# Shaping a minibinder against a Nocardia DUF3168 protein

The target is a DUF3168 domain-containing protein from Nocardia. Its site is a surface of beta strands bordered by loops.

Target sequence: MVELVVFPDAESIVVSYLSAQLAVRGDKALVTRVIPDSPPSRMVRVKGFWGSDRGLVLASRLITVQCADVTPSGAADLAELCFAILRAARHDPTVPAIQGVDSVDAVTLDRSALRLPEPTPARPNYQFTVSLTLRGKPR

Starting minibinder, 93 residues: HVLEDFIKKMKEAIDKGDTKEIIKVAVLALKDNPDNEEIKEAMKKLVDKMLKKFSKETVLVILQHIYFYLDNYSEGVFDDFMKELAEKVDAYS

The two are predicted to dock like this:
């Protein structure tokens, strides 16, 4: 049986939330942590750089959201949409709270959607990072 | 010449608190010069300068942006270097 409780990490939380909220809005972007072998052109990759262990009562998690599409404008639009979804979860009662989180103190905005030369093969992308403060209970 | 330009642009961006420019300059310099140890060493010193200007959390956000942009160009190439920088920031008190 379970000797230690391991909570879903912030990546899992953000993937689940963005997937659901994009689907509700009719957006077909794939949200994933791991790029599949045959990735779709419109895709959101969620990555954490800092560790996922939450042995403390509060944890700060830096989550980067990388949005790709066939065109630069499509990627930028997807990035703005994902950002707006995450920001709204904090303050907009018409948007569901992020599941698995008892409190959302802040989604810290870093507006760093940058225009950089596209990598080869060309897959335009934009990214942004949010800071999530989680007040969870170990399970 | 490349090194001097990188250092100058980075110092100016840090002094202005322009996080978007910091990310852009660092990404372009590192992606175009992935084996240049002088740029990497300069980047380590510039992280020290960033820590005098920004909070630890802000510097980690900057580094996380830089890392994931670099990974778009060359998957895995910057893993160790960017981890080293993040560990340096994390150890800062």
């Amino acid at each position: 049986m379970v000797e230690l409780v391991v909570f879903p990490d912030a990546e899992s939380i953000v993937v689940s939330y963005l997937s659901a909220q994009l689907a509700v809005r009719g957006d077909k972007a794939l949200v994933t942590r791991v790029i599949p072998d045959s990735p779709p052109s419109r895709m959101v990759r969620v990555k954490g750089f800092w560790g996922s262990d939450r042995g403390l009562v509060l944890a700060s998690r830096l989550i980067t959201v990388q949005c790709a599409d066939v065109t630069p404008s499509g990627a930028a639009d997807l990035a703005e949409l994902c950002f707006a979804i995450l920001r709204a979860a904090r303050h907009d009662p018409t948007v569901p709270a992020i599941q698995g989180v008892d409190s959302v103190d802040a989604v810290t905005l870093d507006r760093s959607a940058l225009r950089l030369p596209e990598p080869t093969p060309a897959r335009p992308n934009y990214q942004f990072t949010v800071s999530l403060t989680l007040r969870g209970k170990p399970r | 010449h490349v090194l001097e330009d990188f250092i100058k642009k980075m110092k100016e961006a840090i002094d202005k608190g322009d996080t978007k420019e910091i990310i852009k300059v660092a990404v372009l310099a590192l992606k175009d010069n992935p084996d240049n140890e002088e740029i990497k060493e300069a980047m380590k010193k510039l992280v020290d300068k960033m820590l005098k200007k920004f909070s630890k959390e802000t510097v980690l956000v900057i580094l996380q942006h830089i890392y994931f942009y670099l990974d778009n160009y060359s998957e895995g190439v910057f893993d160790d270097f960017m981890k080293e920088l993040a560990e340096k920031v994390d150890a800062y008190s």

The binder's fourth helix lies across the strands, meeting target Phe49, Leu62, Thr64 and Gln127. Its second helix rests against target loop residues Leu114, Leu116 and Pro117.

All structures and binding outcomes here are computed, with no experiment behind them. Each candidate is made from the working design, the best so far, and compared with it.

## Glu57 to Met

Swapping binder Glu57 to Met brings no real change in predicted binding. The glutamate, on the fourth helix, only grazes target Leu62 and Ser131, while methionine settles against target Val107. This nonpolar pairing earns no clear advantage here, so the starting sequence remains the working design.

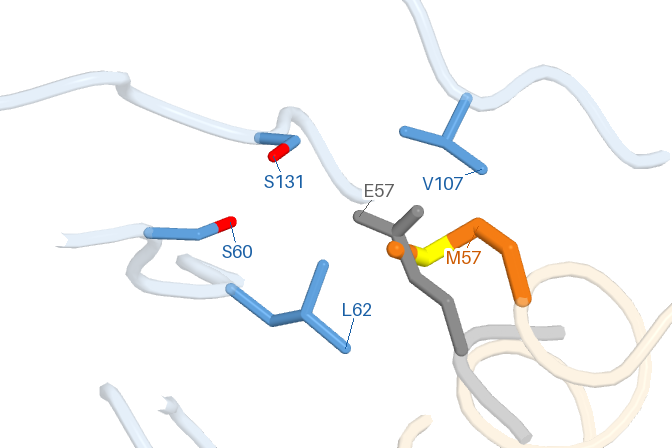
Binder Glu57 (gray) to Met (orange), with target Leu62, Val107 and Ser131 in blue. Each close-up shows one of several predicted models, with close polar atoms joined by dashes; the text counts only contacts that most of the models share.

## Lys20 to Ser

Computationally, the candidate carrying Lys20 to Ser binds comparably to the working design. Lysine reaches from the second helix to target Leu114, which the short serine hardly meets. Binder Ile23 and Leu28 also lose their loop contacts, apparently at little cost. The swap is not kept.

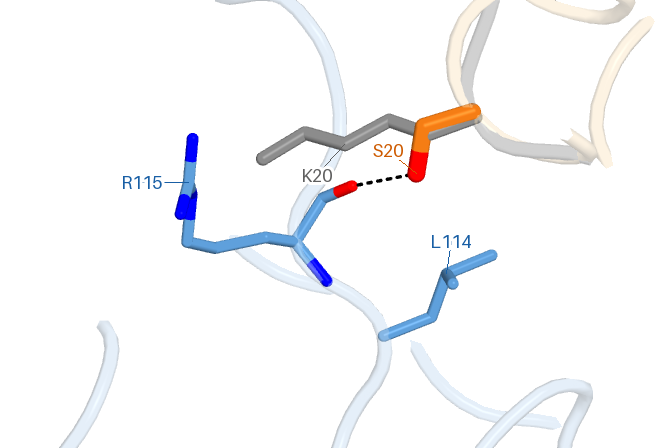
Lys20 to Ser near target Leu114 and Arg115, with the old binder overlaid on the new pose.

## Tyr69 to Gln

With binder Tyr69 swapped to Gln, predicted binding stays put. This fourth-helix tyrosine hydrogen-bonds to the backbone of target Leu114 and leans on Leu114, Leu116 and Gln127. Glutamine gives up the loop but hydrogen-bonds to Gln127, while binder Met82 gains contact with target Phe49. Gains may offset losses, and tyrosine stays.

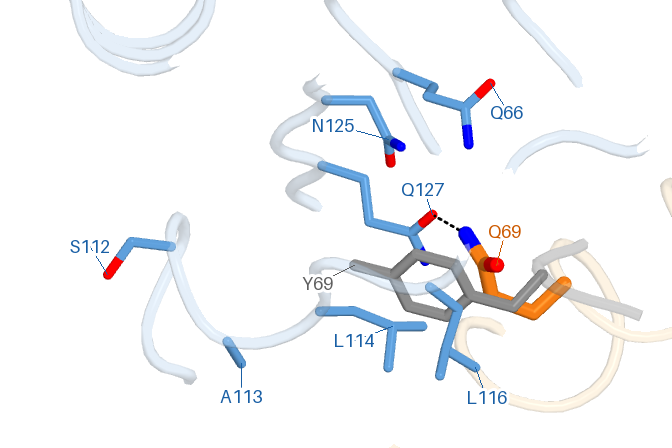
Tyr69 to Gln among target Leu114, Leu116 and Gln127.

## Val61 to Ala

With Val61 to Ala, the candidate is predicted to rank alongside the working design. Valine, on the fourth helix, touches target Leu62 and Thr129, whereas alanine meets Val107, Leu109 and Thr129. Either small nonpolar side chain seems to suit this patch, and valine is retained.

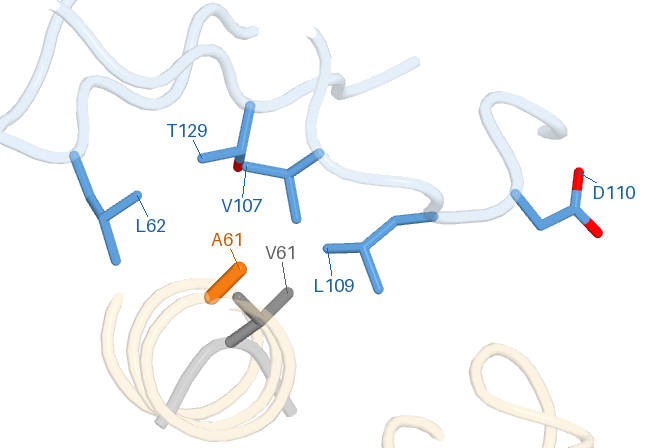
Val61 to Ala beside target Leu62, Val107, Leu109 and Thr129.

## Lys24 to Asn and Tyr67 to Phe

Swapping binder Lys24 to Asn and Tyr67 to Phe leaves predicted binding about level. On the second helix, asparagine makes firmer contact with target Leu116 than lysine does. On the fourth, phenylalanine keeps tyrosine's contact with target Phe49 and adds Lys47, suggesting the hydroxyl is dispensable. Other contacts come and go, and neither swap is carried forward.

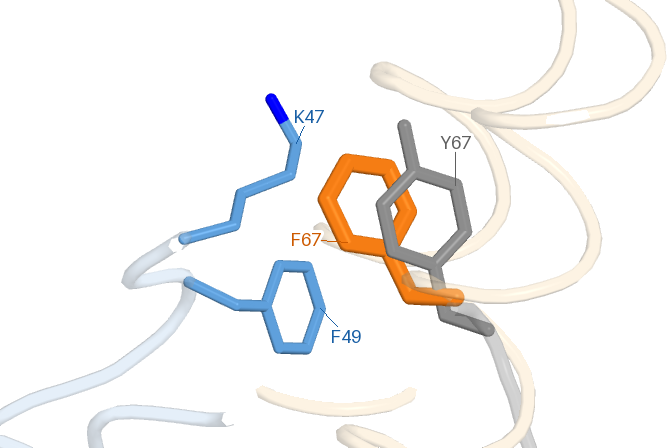
Tyr67 to Phe beside target Lys47 and Phe49.

## Tyr73 to Trp

In the model, the candidate carrying Tyr73 to Trp binds about as well as the working design. Tyrosine, late in the fourth helix, touches target Pro117 and hydrogen-bonds to its backbone. The larger tryptophan lies against target Glu118 and Pro119 instead. Even with a new salt bridge from binder Lys20 to target Asp110, the trade looks even, so tyrosine stays.

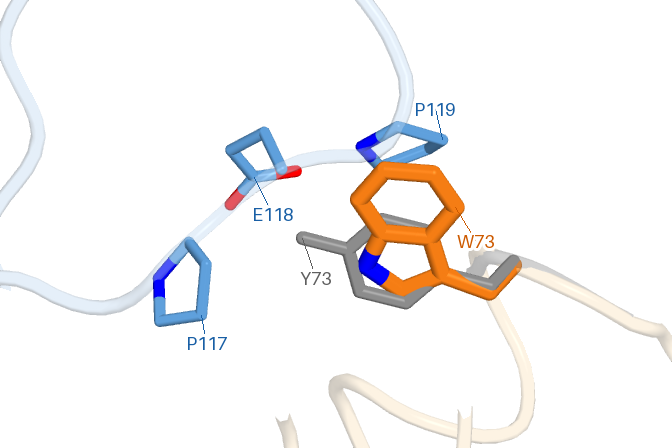
Tyr73 to Trp near target Pro117, Glu118 and Pro119, with the old binder overlaid on the new pose.

## Gln64 to Arg

When binder Gln64 becomes Arg, predicted binding goes down. Glutamine sits midway along the fourth helix, touching target Phe49 and Leu62 and hydrogen-bonding to their backbones and to target Thr64. The arginine candidate cannot be placed reliably, so its contacts are unknown. A long, charged side chain may be hard to accommodate so near the strands. The swap is dropped.

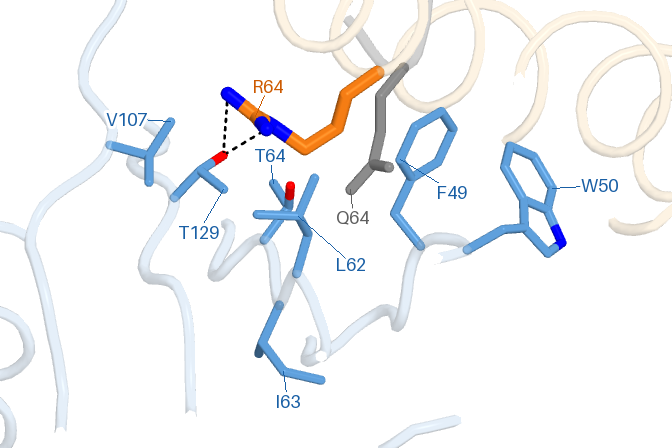
Gln64 to Arg with target Phe49, Leu62 and Thr64.

## Lys20 to Ala

With Lys20 to Ala, the candidate is expected to rank level with the working design. Like serine, alanine only brushes target Leu114, so lysine's fuller contact there seems to contribute little at this stage. The working design is unchanged.

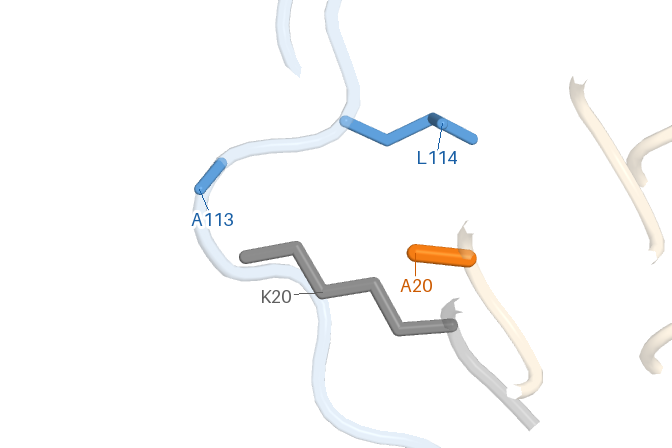
Lys20 to Ala near target Ala113 and Leu114.

## Lys24 to Ile

Swapping binder Lys24 to Ile makes no clear difference to predicted binding. Isoleucine nestles against target Leu114 and Leu116, which lysine merely skims. The chemistry is well matched, but added nonpolar contact does not guarantee a better prediction. Lysine stays.

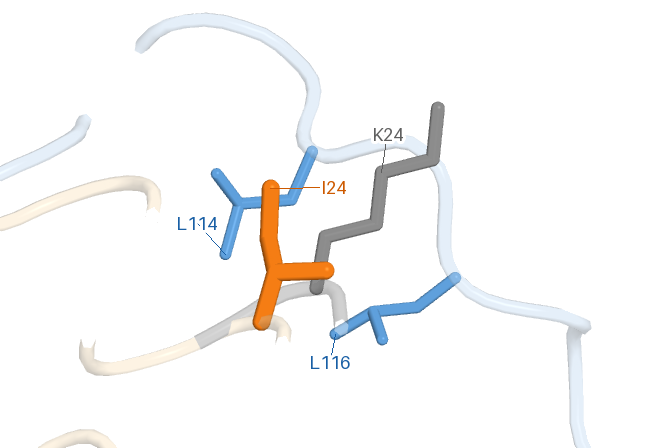
Lys24 to Ile beside target Leu114 and Leu116.

## Phe68 to Tyr and Asn72 to Val

Computationally, the candidate carrying Phe68 to Tyr and Asn72 to Val binds less favorably than the working design. On the fourth helix, Phe68 rests on target Lys47 and Thr64, and Asn72 hydrogen-bonds to target Gln66. No trustworthy arrangement emerges after the swaps. The added hydroxyl may fit poorly, and valine's side chain cannot hydrogen-bond, but the effects cannot be separated. Both swaps are dropped.

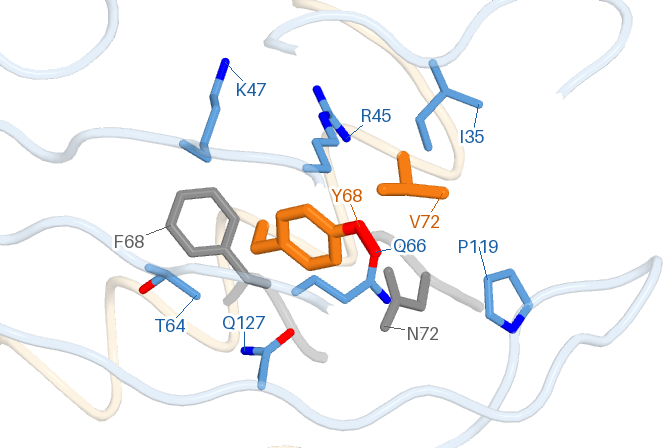
Phe68 to Tyr and Asn72 to Val with target Arg45, Lys47, Thr64 and Gln66.

## Gln64 to Ala

When binder Gln64 becomes Ala, predicted binding goes up by a large margin. Alanine gives up glutamine's hydrogen bonds and keeps only the contact with target Phe49. Elsewhere, binder Tyr69 gains a hydrogen bond to target Gln127, and binder Met82 reaches Phe49.

A small side chain may let the helix seat better while avoiding the cost of burying a polar group, which would also fit the arginine result. This candidate becomes the working design.

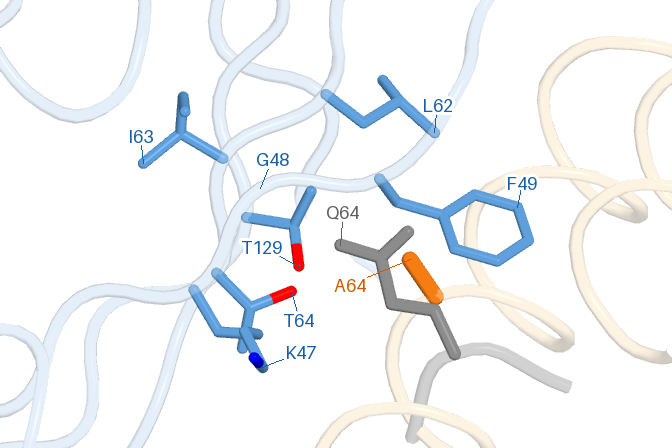
Gln64 to Ala with target Phe49, Leu62 and Thr64.

## His65 to Asn and Asp71 to Ser

With His65 to Asn and Asp71 to Ser, both on the fourth helix, the candidate is predicted to rank above the working design. Asparagine keeps histidine's hydrogen bond to target Gln127 but loses that to Thr129. Serine trades aspartate's salt bridge with target Lys47 for a hydrogen bond to Arg45, while still touching Lys47.

Binder Ala64 now reaches target Leu62, though other contacts disappear. The contacts do not clearly explain the gain, and neither swap can take sole credit. Both are carried forward.

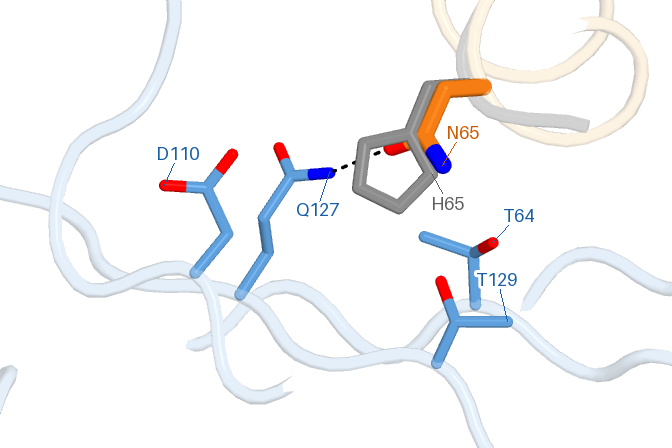
His65 to Asn near target Gln127 and Thr129.

## Glu57 to Met, in a new setting

Swapping binder Glu57 to Met in this working design gives a predicted improvement. Both side chains now touch target Val107, and methionine is plausibly the better partner for a nonpolar valine. The same swap is neutral in the starting design, so its value seems to depend on the intervening changes. Met57 is kept.

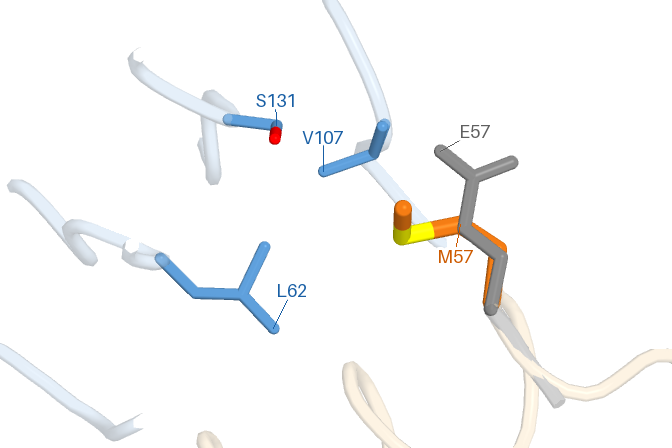
Glu57 to Met with target Leu62, Val107 and Ser131.

## Val27 to Leu and Ala64 to Phe

In the model, the candidate carrying Val27 to Leu and Ala64 to Phe binds far less favorably than the working design. Val27, on the second helix, touches target Leu116, while Ala64 fits against target Phe49 and Leu62. The new complex is too uncertain to read. Crowding at binder position 64 would agree with the earlier swaps there, though Leu27 may contribute. Neither is kept.

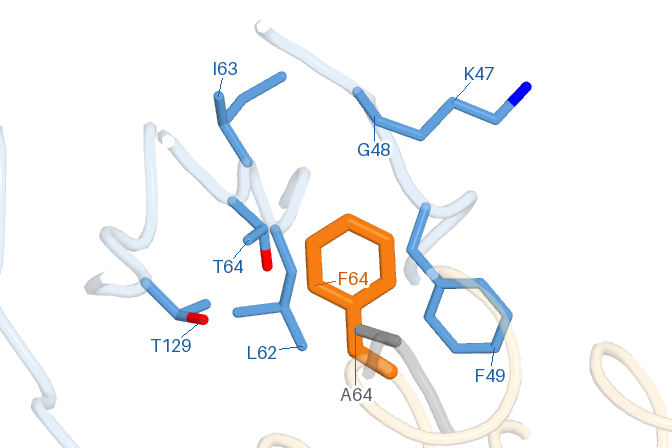
Ala64 to Phe with target Phe49, Leu62 and Thr64.

## Asn72 to Asp

When binder Asn72 becomes Asp, predicted binding holds steady. Asparagine by now hydrogen-bonds to target Arg45, and aspartate makes this a salt bridge. The cost of stripping water from the charges may cancel their attraction. Asparagine stays.

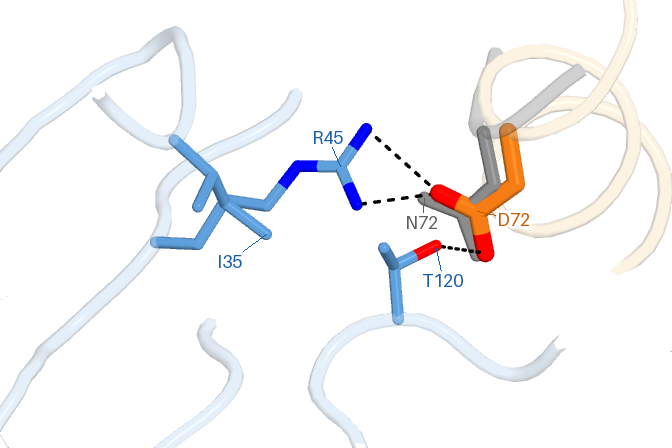
Asn72 to Asp near target Ile35, Arg45 and Thr120.

## Lys20 to Ala and Phe68 to Met

With Lys20 to Ala and Phe68 to Met, the candidate is expected to rank below the working design. Lys20 now has a salt bridge to target Asp110 and a hydrogen bond to Ser112, which alanine loses. Methionine keeps phenylalanine's partners and adds target Val46 and Gln127, but a flexible chain may replace a flat ring poorly. Since lysine's contacts have changed, its earlier neutral swap does not isolate methionine as the cause. Both swaps are dropped.

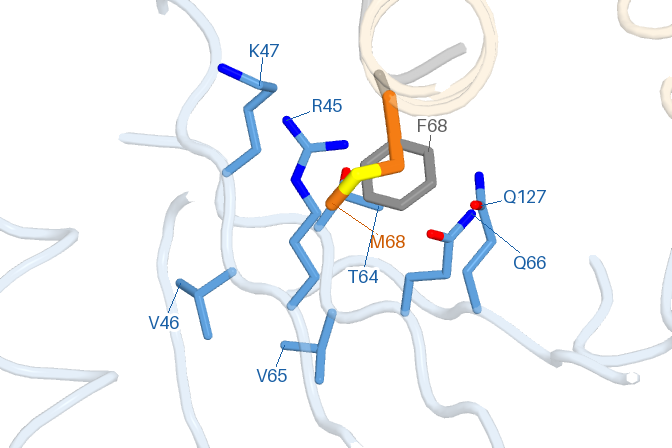
Phe68 to Met among target Arg45, Lys47, Thr64 and Gln66.

## Asn65 to Leu

Swapping binder Asn65 to Leu yields no appreciable change in predicted binding. A hydrogen bond to target Gln127 gives way to nonpolar contact with target Leu109, so this position seems able to use either neighbor. Asparagine is retained.

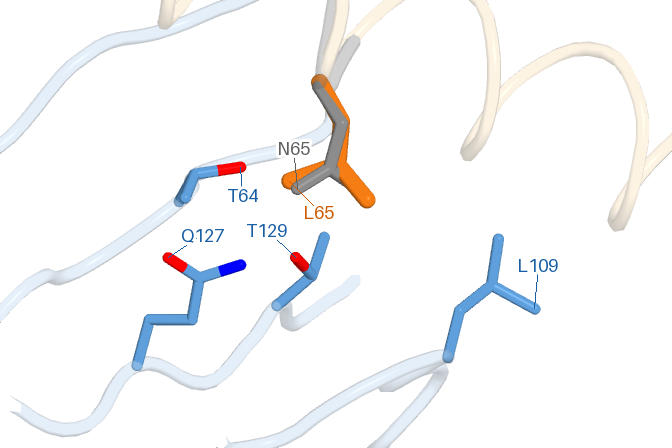
Asn65 to Leu near target Leu109, Gln127 and Thr129.

## Ile7 to Val and Tyr67 to His

Computationally, the candidate carrying Ile7 to Val and Tyr67 to His binds much like the working design. Position 7, on the first helix, has no lasting target contact either way. Histidine keeps tyrosine's contacts with target Phe49 and Trp50 but loses Lys47, suggesting a smaller ring can serve. Neither swap is adopted.

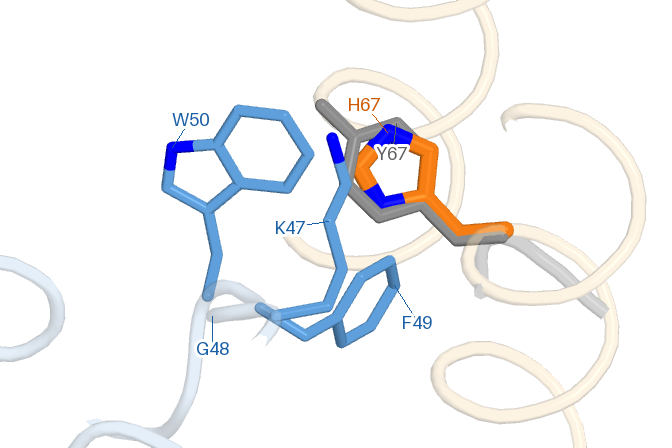
Tyr67 to His beside target Lys47, Phe49 and Trp50.

## The final design

The best design carries Glu57 to Met, Gln64 to Ala, His65 to Asn and Asp71 to Ser. It is predicted to bind far better than the start, with a confidently modelled interface.

Final sequence: HVLEDFIKKMKEAIDKGDTKEIIKVAVLALKDNPDNEEIKEAMKKLVDKMLKKFSKMTVLVILANIYFYLSNYSEGVFDDFMKELAEKVDAYS

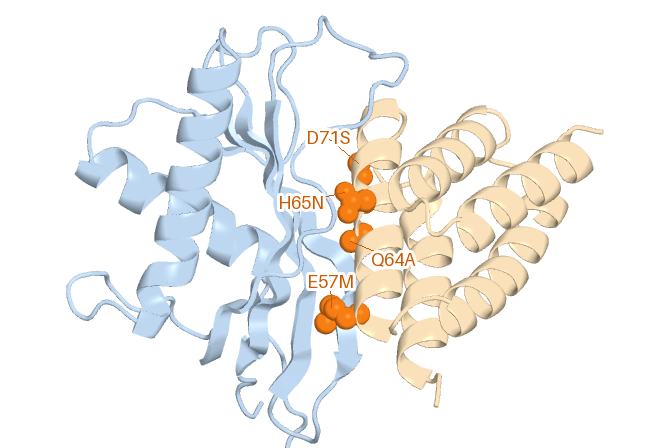
The final complex, with the target pale blue, the binder pale orange and side chains that differ from the start as orange spheres.

## What this target wants

The predictions favor a helix lying across the strands with a small residue at binder position 64, where alanine faces target Phe49 and Leu62. Binder Leu63, Tyr67, Met82 and Ala86 also gather around Phe49. With the other adopted swaps present, nonpolar Met57 is favored against target Val107.

Binder Phe68 covers target Arg45, Lys47, Thr64 and Gln66, with polar partners nearby: Asn65 and Ser71, favored as a pair, and Asn or Asp at 72. Along the target loop, binder Ile23, Val27, Leu28, Tyr69 and Tyr73 supply nonpolar and aromatic contact, while Lys20 pairs with target Asp110. Binder positions 24, 61, 67, 69 and 73 tolerate the alternatives tried, and 65 also accepts leucine.

The predictions argue against bulky side chains at binder position 64. More tentatively, they favor keeping Phe68, since both candidates replacing it fare worse, though each carries another swap too.